Target, large ribosomal subunit protein uL18: MKTSRKITTQRRHRRIRRKVFGTAERPRLAVFRSHRHIYAQVIDDVAQHTLASASTLDRELREKFKETGTATQEAAALVGRSVAERALQMGISRVVFDRGGKLYHGRVQALAEAAREAGLQF

Starting antibody Fv, with VH and VL each numbered sequentially: VH: EVQLVESGAEVKKPGSSVKVSCKASGDSFSDHAYSWVRQAPGQGLEWMGGIILNLDLINYAQKFQGRVTITADESTSTAYMELSSLRSEDTAVYYCARGLGSEDKPPMVGGDLDVWGQGTTVTVSS VL: QSALTQPASVSGSLGQSVTISCTGSSSNIGFYGYVSWYQQHPGKAPNLMIYDDKRPSGVSNRFSGSKSGNTASLTISGLQAEDEADYYCSSVDLLAVRVFGGGTKLTVL

In silico complex, binder last:
Amino acid sequence: MKTSRKITTQRRHRRIRRKVFGTAERPRLAVFRSHRHIYAQVIDDVAQHTLASASTLDRELREKFKETGTATQEAAALVGRSVAERALQMGISRVVFDRGGKLYHGRVQALAEAAREAGLQF
Amino acid sequence: EVQLVESGAEVKKPGSSVKVSCKASGDSFSDHAYSWVRQAPGQGLEWMGGIILNLDLINYAQKFQGRVTITADESTSTAYMELSSLRSEDTAVYYCARGLGSEDKPPMVGGDLDVWGQGTTVTVSS
Amino acid sequence: QSALTQPASVSGSLGQSVTISCTGSSSNIGFYGYVSWYQQHPGKAPNLMIYDDKRPSGVSNRFSGSKSGNTASLTISGLQAEDEADYYCSSVDLLAVRVFGGGTKLTVL
């Protein structure tokens, strides 16, 4: 079962290489990407609690996603800005970035740069 | 078909801890989200927390912060919930439940609880 | 107090329709627009009946869900005696915390 073994190995390698850990003072900005959507969460790993989130499923931004689509760098930037604004409203200005095992380019990069532009430090 | 089998009923003293196990059948344990939901006698459902294994994401309801620990062992396909500093108000049935992620929803939102364990009764009395 | 408000009880006659409401806020139902419904018979684990606007395999088409704004509804048509149970709505809030409604006891007359 070659495909099943490959998938299991890839998951183990991703887990082994994950080094990012968030705290209440400097939470983890975790990014998840699917074919159609991008999600961002600000997480306190000590308390195991999400402090802020945003995604391309946010109804608040729905009209903007109609213009950009949900699988684009423009949409990712909107998500990055939104999660940053929500985190700042919670008093969180410093995060550690977790790209979720994805390369730092494309939608992940667009999200991160917009979050920085909105005021998050990482 | 997928089933979740929980550990047996427990009687505990106040101040102690309980650890409930939830063994999942079938492949793809790591591809799912697992939640713990409790129900006190005569009361409604209360979400305690959940874990998404392939994203290393754990989230707890604020009410249980500091008392609950959710873990998983992929080699045995088993999720665990440990609740410490037990009080009589923690007397309840504790369910584990599984959800699947969705392409169109965030992992926690898209993984509705479609498979439930049978429930573990935990009684806290002196 | 539950973040999602349901009536404590509803009733309907055999063969009729009943609707159970679930009202949340802009931070949960209004945020993602996502609601699921669970049926629970006494002494049993809950069963997923509706997720978003869909039914899991094996759930009767007598069960349907709808939503508008911060409110979701479960409609059960052609009421049968076995529909007598507790019903819970659920959503996820903007902090990725799952919330349940307080539950509604359905009595079939």
């Amino acid at each position: 079962m070659k495909t099943s073994r490959k998938i299991t190995t890839q998951r183990r390698h991703r887990r082994i290489r994950r080094k990012v850990f968030g705290t209440a003072e400097r939470p983890r900005l975790a990014v998840f990407r699917s074919h159609r959507h991008i999600y961002a969460q600000v997480i306190d790993d000590v308390a195991q609690h999400t402090l802020a989130s945003a995604s391309t499923l946010d109804r608040e931004l729905r009209e903007k996603f109609k213009e950009t689509g949900t699988a684009t760098q423009e949409a990712a930037a909107l998500v990055g800005r939104s999660v940053a604004e929500r985190a700042l409203q919670m008093g969180i200005s410093r995060v550690v970035f977790d790209r979720g095992g994805k390369l730092y380019h494309g939608r992940v990069q667009a999200l991160a740069e917009a979050a920085r532009e909105a005021g998050l430090q990482f | 078909e997928v089933q979740l089998v929980e550990s047996g009923a427990e009687v505990k003293k106040p101040g102690s801890s309980v650890k409930v196990s939830c063994k999942a059948s079938g492949d793809s344990f790591s591809d799912h989200a697992y939640s713990w939901v409790r129900q006190a006698p005569g009361q409604g459902l209360e979400w305690m927390g959940g874990i998404i294994l392939n994203l290393d994401l754990i989230n707890y309801a604020q009410k249980f912060q500091g008392r609950v620990t959710i873990t998983a062992d992929e080699s045995t396909s088993t999720a665990y919930m440990e609740l410490s500093s037990l009080r009589s108000e923690d007397t309840a049935v504790y369910y584990c439940a599984r959800g699947l992620g969705s392409e169109d929803k965030p992992p926690m939102v898209g993984g509705d609880l479609d498979v439930w364990g049978q429930g573990t009764t935990v009684t806290v009395s002196s | 107090q539950s973040a999602l408000t349901q009536p404590a009880s509803v009733s309907g006659s055999l063969g009729q329709s009943v609707t159970i409401s679930c009202t949340g806020s802009s931070s949960n139902i209004g945020f993602y627009g996502y609601v699921s419904w669970y049926q629970q018979h006494p002494g049993k684990a809950p069963n997923l009946m509706i997720y978003d606007d869909k039914r899991p395999s094996g759930v009767s088409n007598r069960f349907s869900g709808s939503k508008s704004g911060n409110t979701a509804s479960l409609t059960i048509s052609g009421l049968q005696a076995e529909d007598e149970a507790d019903y819970y709505c659920s959503s996820v809030d903007l902090l990725a915390v799952r919330v349940f409604g307080g539950g509604t006891k359905l009595t079939v007359l």

All structures and binding changes described here come from computational prediction, not from laboratory measurement.

## Round 1

The starting design has no reliable pose, so its contacts are unknown. What happens with VH D31W in CDR-H1 and VH D56E in CDR-H2?

Result: The design ranks worse, and the start remains the reference. No pose emerges to explain why.

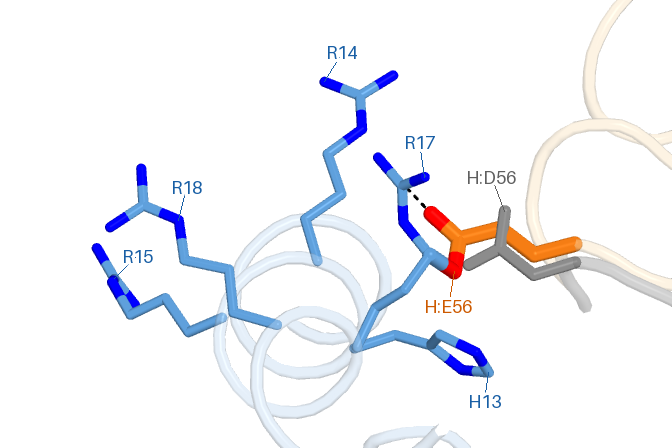
VH D56E near target R14, R17 and R18, with the old side chain gray, the new one orange and target residues blue. Each close-up shows one of several predicted models, with close polar atoms joined by dashes; a bond that most other predictions lack is treated as absent in the text.

## Round 2

With still no contacts to go on, what do VH K105Y and P106M in CDR-H3 do alongside VL A96N in CDR-L3?

Result: The modelled interaction gets stronger, and all three changes enter the reference. VH M106 rests against target Y39, VL N96 hydrogen-bonds to target Q41, and VH Y105 grazes target L57. Together they may anchor the loops on the target's strands.

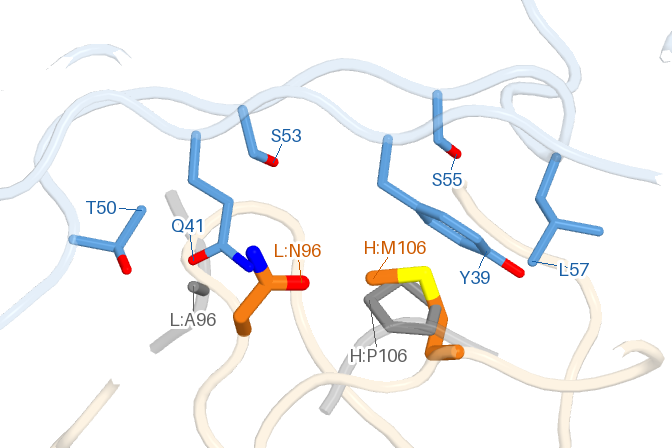
VH P106M and VL A96N with target Y39, Q41 and L57.

## Round 3

VH N54 has no consistent partner, VH M108 lies against target Y39 and Q41, and VL N96 bonds to that glutamine. How do VH N54Q, VH M108H and VL N96T fare?

Result: They rank far worse and are dropped. The pose becomes uncertain, perhaps because two neighbours of target Q41 change at once.

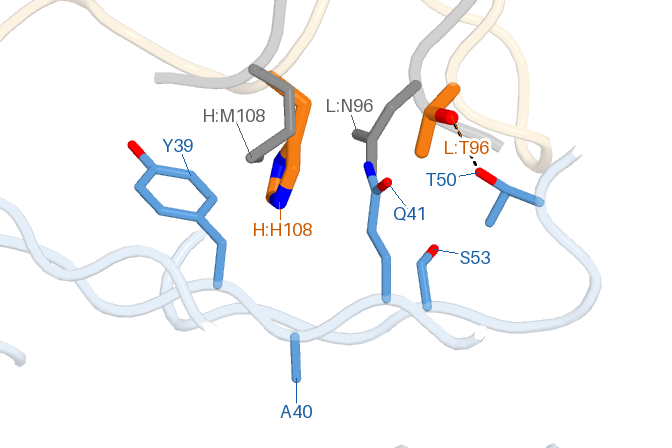
VL N96T and VH M108H beside target Y39 and Q41.

## Round 4

VH D56 makes a backbone hydrogen bond with target R28, and VH I58 touches target Q48. VL F31 contacts target D58 and R86 and pairs backbones with target R59. What follows from VH D56G, VH I58N and VL F31R?

Result: The ranking is about level, so the reference stays. In a shifted pose, VL R31 bonds to target S53 and forms a salt bridge with target D58, but approaches the like-charged target R86. VH G56 bonds to target R17, while VH N58 lacks a partner and VH D104 loses its salt bridge to target R36. Gains and losses seem to cancel.

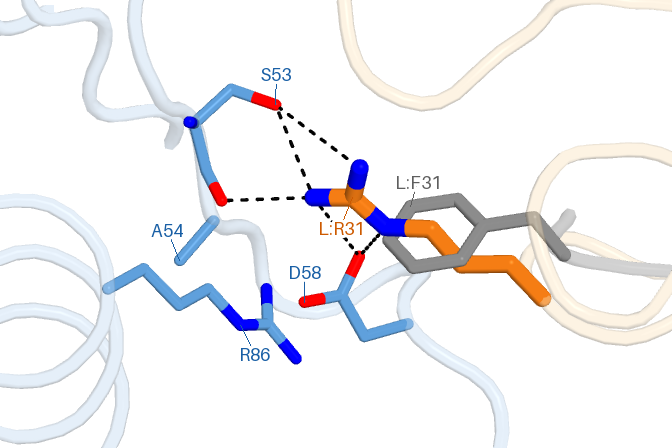
VL F31R among target S53, D58 and R86.

## Round 5

VH N59 skims target Q48, H49 and T50. VH M106 and M108 both meet target Y39, and the latter also target Q41. What about VH N59Y, M106V and M108Y?

Result: The modelled interaction gets much weaker, leaving no dependable pose. Short, branched valine and bulky tyrosine may fit poorly where flexible methionines sat.

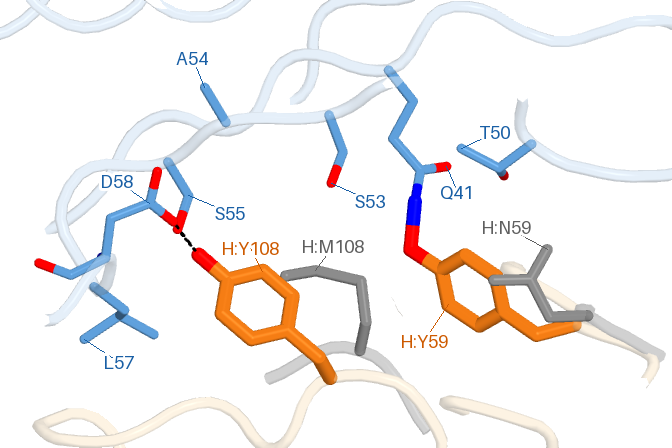
VH M108Y and N59Y near target Q41, T50 and S53, with the old binder overlaid on the new pose.

## Round 6

VH D104 forms a salt bridge with target R36, VL L94 has a backbone hydrogen bond with target S53, and VH N54 is unengaged. Where do VH N54I, VH D104E and VL L94F lead?

Result: This variant ranks worse and is set aside. Without a trustworthy pose, the cause is unclear.

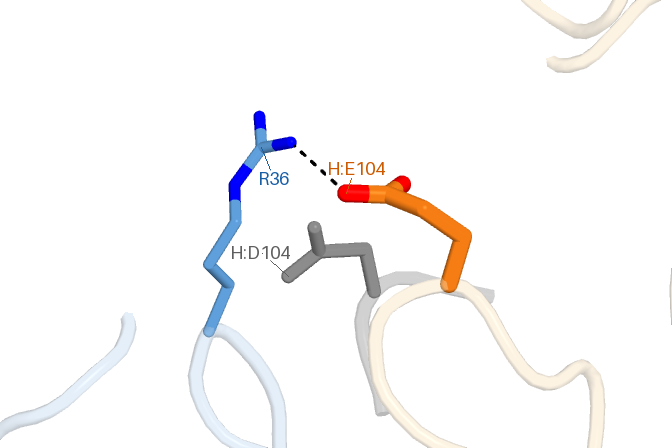
VH D104E beside target R36, with the old binder overlaid on the new pose.

## Round 7

VH M108 touches target Y39 and Q41, and VL N96 hydrogen-bonds to the latter. What is the effect of VH M108F with VL N96L?

Result: The modelled interaction weakens and the pose is unresolved. Every ring tried at VH 108 has accompanied a decline, which suggests crowding, though none was tested alone.

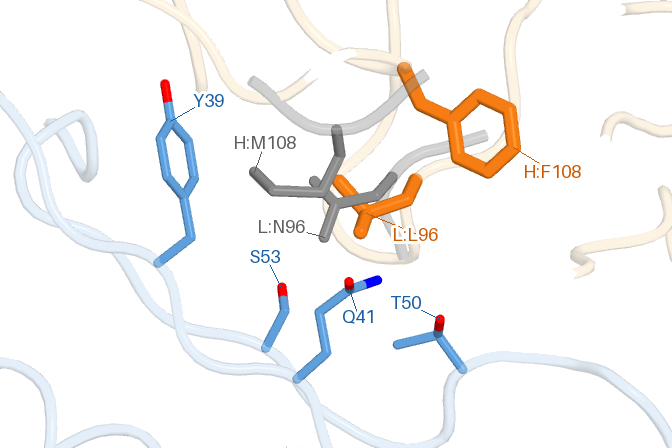
VL N96L and VH M108F near target Y39 and Q41.

## Round 8

VH N54 remains free, VH M108 meets target Y39 and Q41, and VL F31 meets target D58, R59 and R86. How do VH N54I, VH M108A and VL F31G compare with the reference?

Result: The design ranks far better and becomes the reference. VH I54 settles against target F32, VH A108 has no lasting contact, and VL G31 keeps the backbone bond to target R59. The pose moves, bringing VL L95 and N96 to target T50 and adding a backbone bond between VH L55 and target R28.

Trimming two large side chains may let the loops seat better. VH N54I also appeared in round 6, so it does not guarantee a gain.

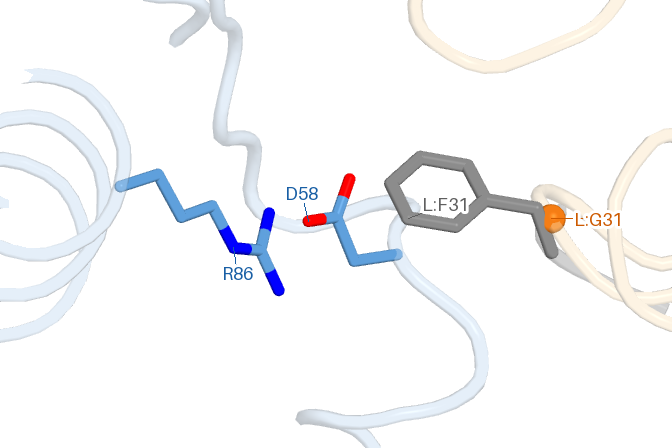
VL F31G beside target D58 and R86.

## Round 9

VH I54 and P107 both lean on target F32, while VH D104 pairs with target R36. What comes of VH I54N, D104E and P107F?

Result: The combination ranks worse. VH N54 makes a backbone bond with target R18, VH E104 keeps the salt bridge, and VH F107 contacts target F32 and Y39. However, the pose shifts and sheds contacts with target T50, L57 and R62, which may outweigh the additions.

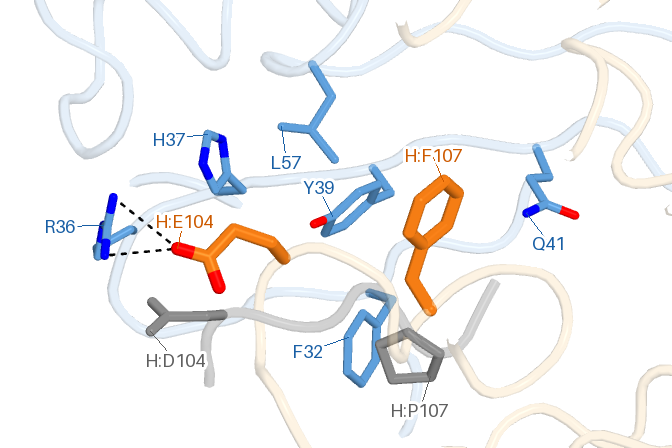
VH P107F and D104E with target F32, R36 and Y39.

## Round 10

VH D31 has no regular contact, VH P107 touches target F32, and VL L95 touches target T50. How does the model respond to VH D31N, VH P107G and VL L95N?

Result: The modelled interaction becomes far weaker, with no settled pose. Removing two nonpolar contacts and loosening CDR-H3 with glycine are plausible causes.

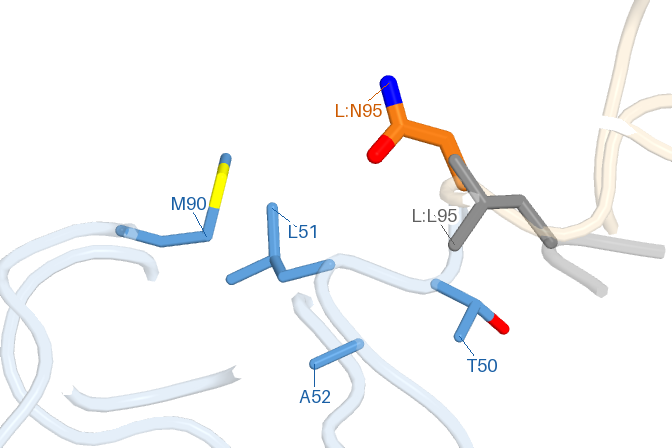
VL L95N near target T50, L51 and A52.

## Round 11

VH S28 is unengaged, VH D56 has its backbone bond with target R28, and VH E103 hydrogen-bonds to target H35. What do VH S28L, D56E and E103F bring?

Result: The design ranks worse. VH L28 reaches target R11, VH E56 forms a salt bridge with target R18, and VH F103 meets target I7 and F32. The binder shifts, and VH D104, M106 and P107 lose contacts with target R36, L57 and F32 respectively, probably a poor exchange.

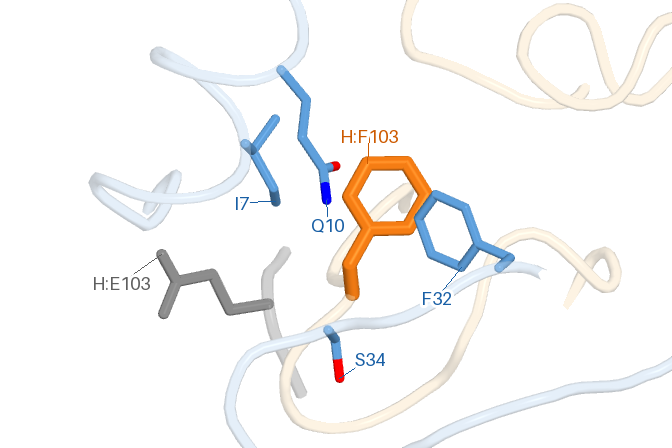
VH E103F among target I7, F32 and S34, with the old binder overlaid on the new pose.

## Round 12

VH D56 bonds with target R28, VL G30 brushes target R59, and VL N96 hydrogen-bonds to target Q41 and T50. Where do VH D56I, VL G30E and VL N96S rank?

Result: They rank far worse. VH I56 lies against target R18 and VL E30 against target R59, while VL S96 bonds only to target Q41. The altered pose breaks the backbone bonds from VL G31 and Y32 to target R59 and R62, which may explain the decline.

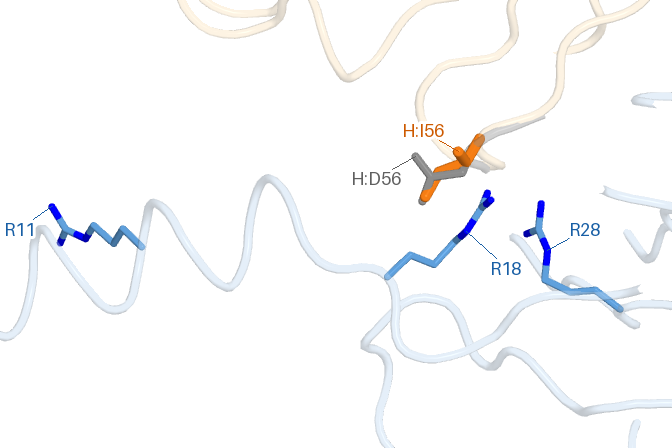
VH D56I with target R11, R18 and R28.

## Round 13

VH D31 has no stable partner, and VL N96 bridges target Q41 and T50. What if VL N96S comes with VH D31T?

Result: The ranking is essentially unchanged, and the reference stands. VH T31 skims target Q10 and R14, and VL S96 holds only target Q41. The hydrogen bond to target T50 looks dispensable, so serine alone probably does not explain round 12.

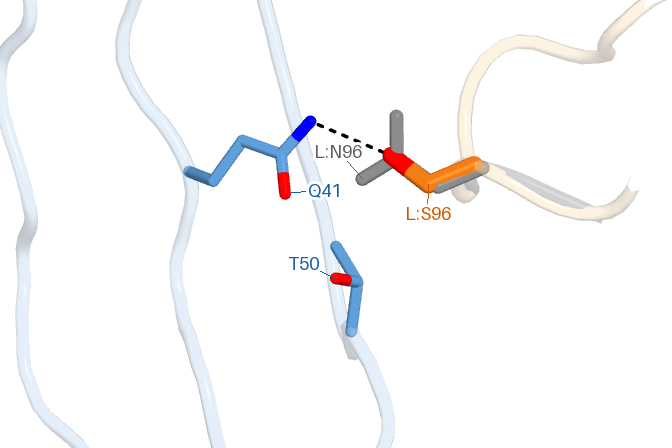
VL N96S beside target Q41 and T50.

## Round 14

Starting again from the free VH D31 and from VL N96 bonded to target Q41 and T50, what happens with VH D31V and VL N96L?

Result: The modelled interaction gets stronger, and both changes are kept. VL L96 rests on target Q41, while VH V31 finds no consistent partner. VH E103 and D104 gain backbone bonds with target H35 and S34, and VH Y105 replaces VH M106 against target L57.

Packing apparently can stand in for hydrogen bonding at VL 96. The same leucine ranked worse in round 7, possibly because VH 108 was then phenylalanine rather than alanine.

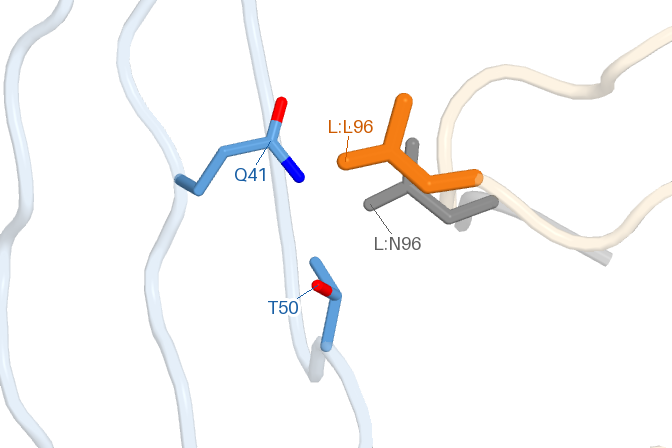
VL N96L beside target Q41 and T50.

## What the predictions favor

The best design ranks far better than the start and carries VH D31V, N54I, K105Y, P106M and M108A with VL F31G and A96L: VH: EVQLVESGAEVKKPGSSVKVSCKASGDSFSVHAYSWVRQAPGQGLEWMGGIILILDLINYAQKFQGRVTITADESTSTAYMELSSLRSEDTAVYYCARGLGSEDYMPAVGGDLDVWGQGTTVTVSS VL: QSALTQPASVSGSLGQSVTISCTGSSSNIGGYGYVSWYQQHPGKAPNLMIYDDKRPSGVSNRFSGSKSGNTASLTISGLQAEDEADYYCSSVDLLLVRVFGGGTKLTVL

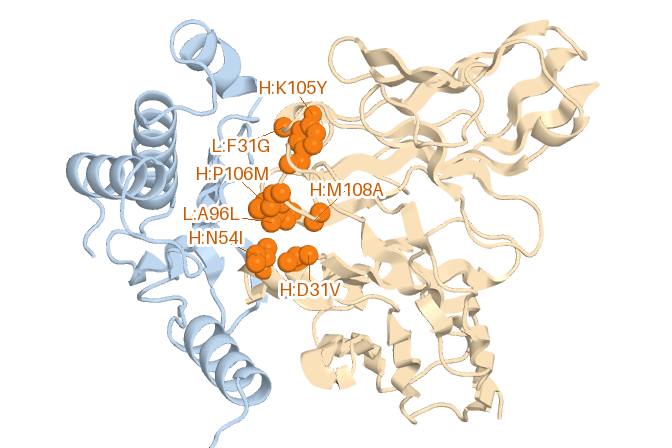
The final complex, with the target pale blue, the binder pale orange and side chains that differ from the start as orange spheres.

This predicted interface is only moderately confident, and every change came in a group, so individual preferences are inferences.

The predictions favor nonpolar side chains over the target's strands: VH I54, M106 and P107 around target F32, VH M106 and V109 at target Y39, and VL L95 and L96 at target T50 and Q41. Nearby, VH Y105 and VL Y32 cover target L57, and the short acidic VH D104 pairs with target R36. Backbone bonds tie CDR-H2 to target R17 and R28, and CDR-L1 to target R59.

The predictions also favor small residues at VH 108 and VL 31. They argue against rings at VH 108, glutamate at VH 56 or 104, replacing VH P107, and gaining peripheral contacts at the cost of those CDR-H3 already makes.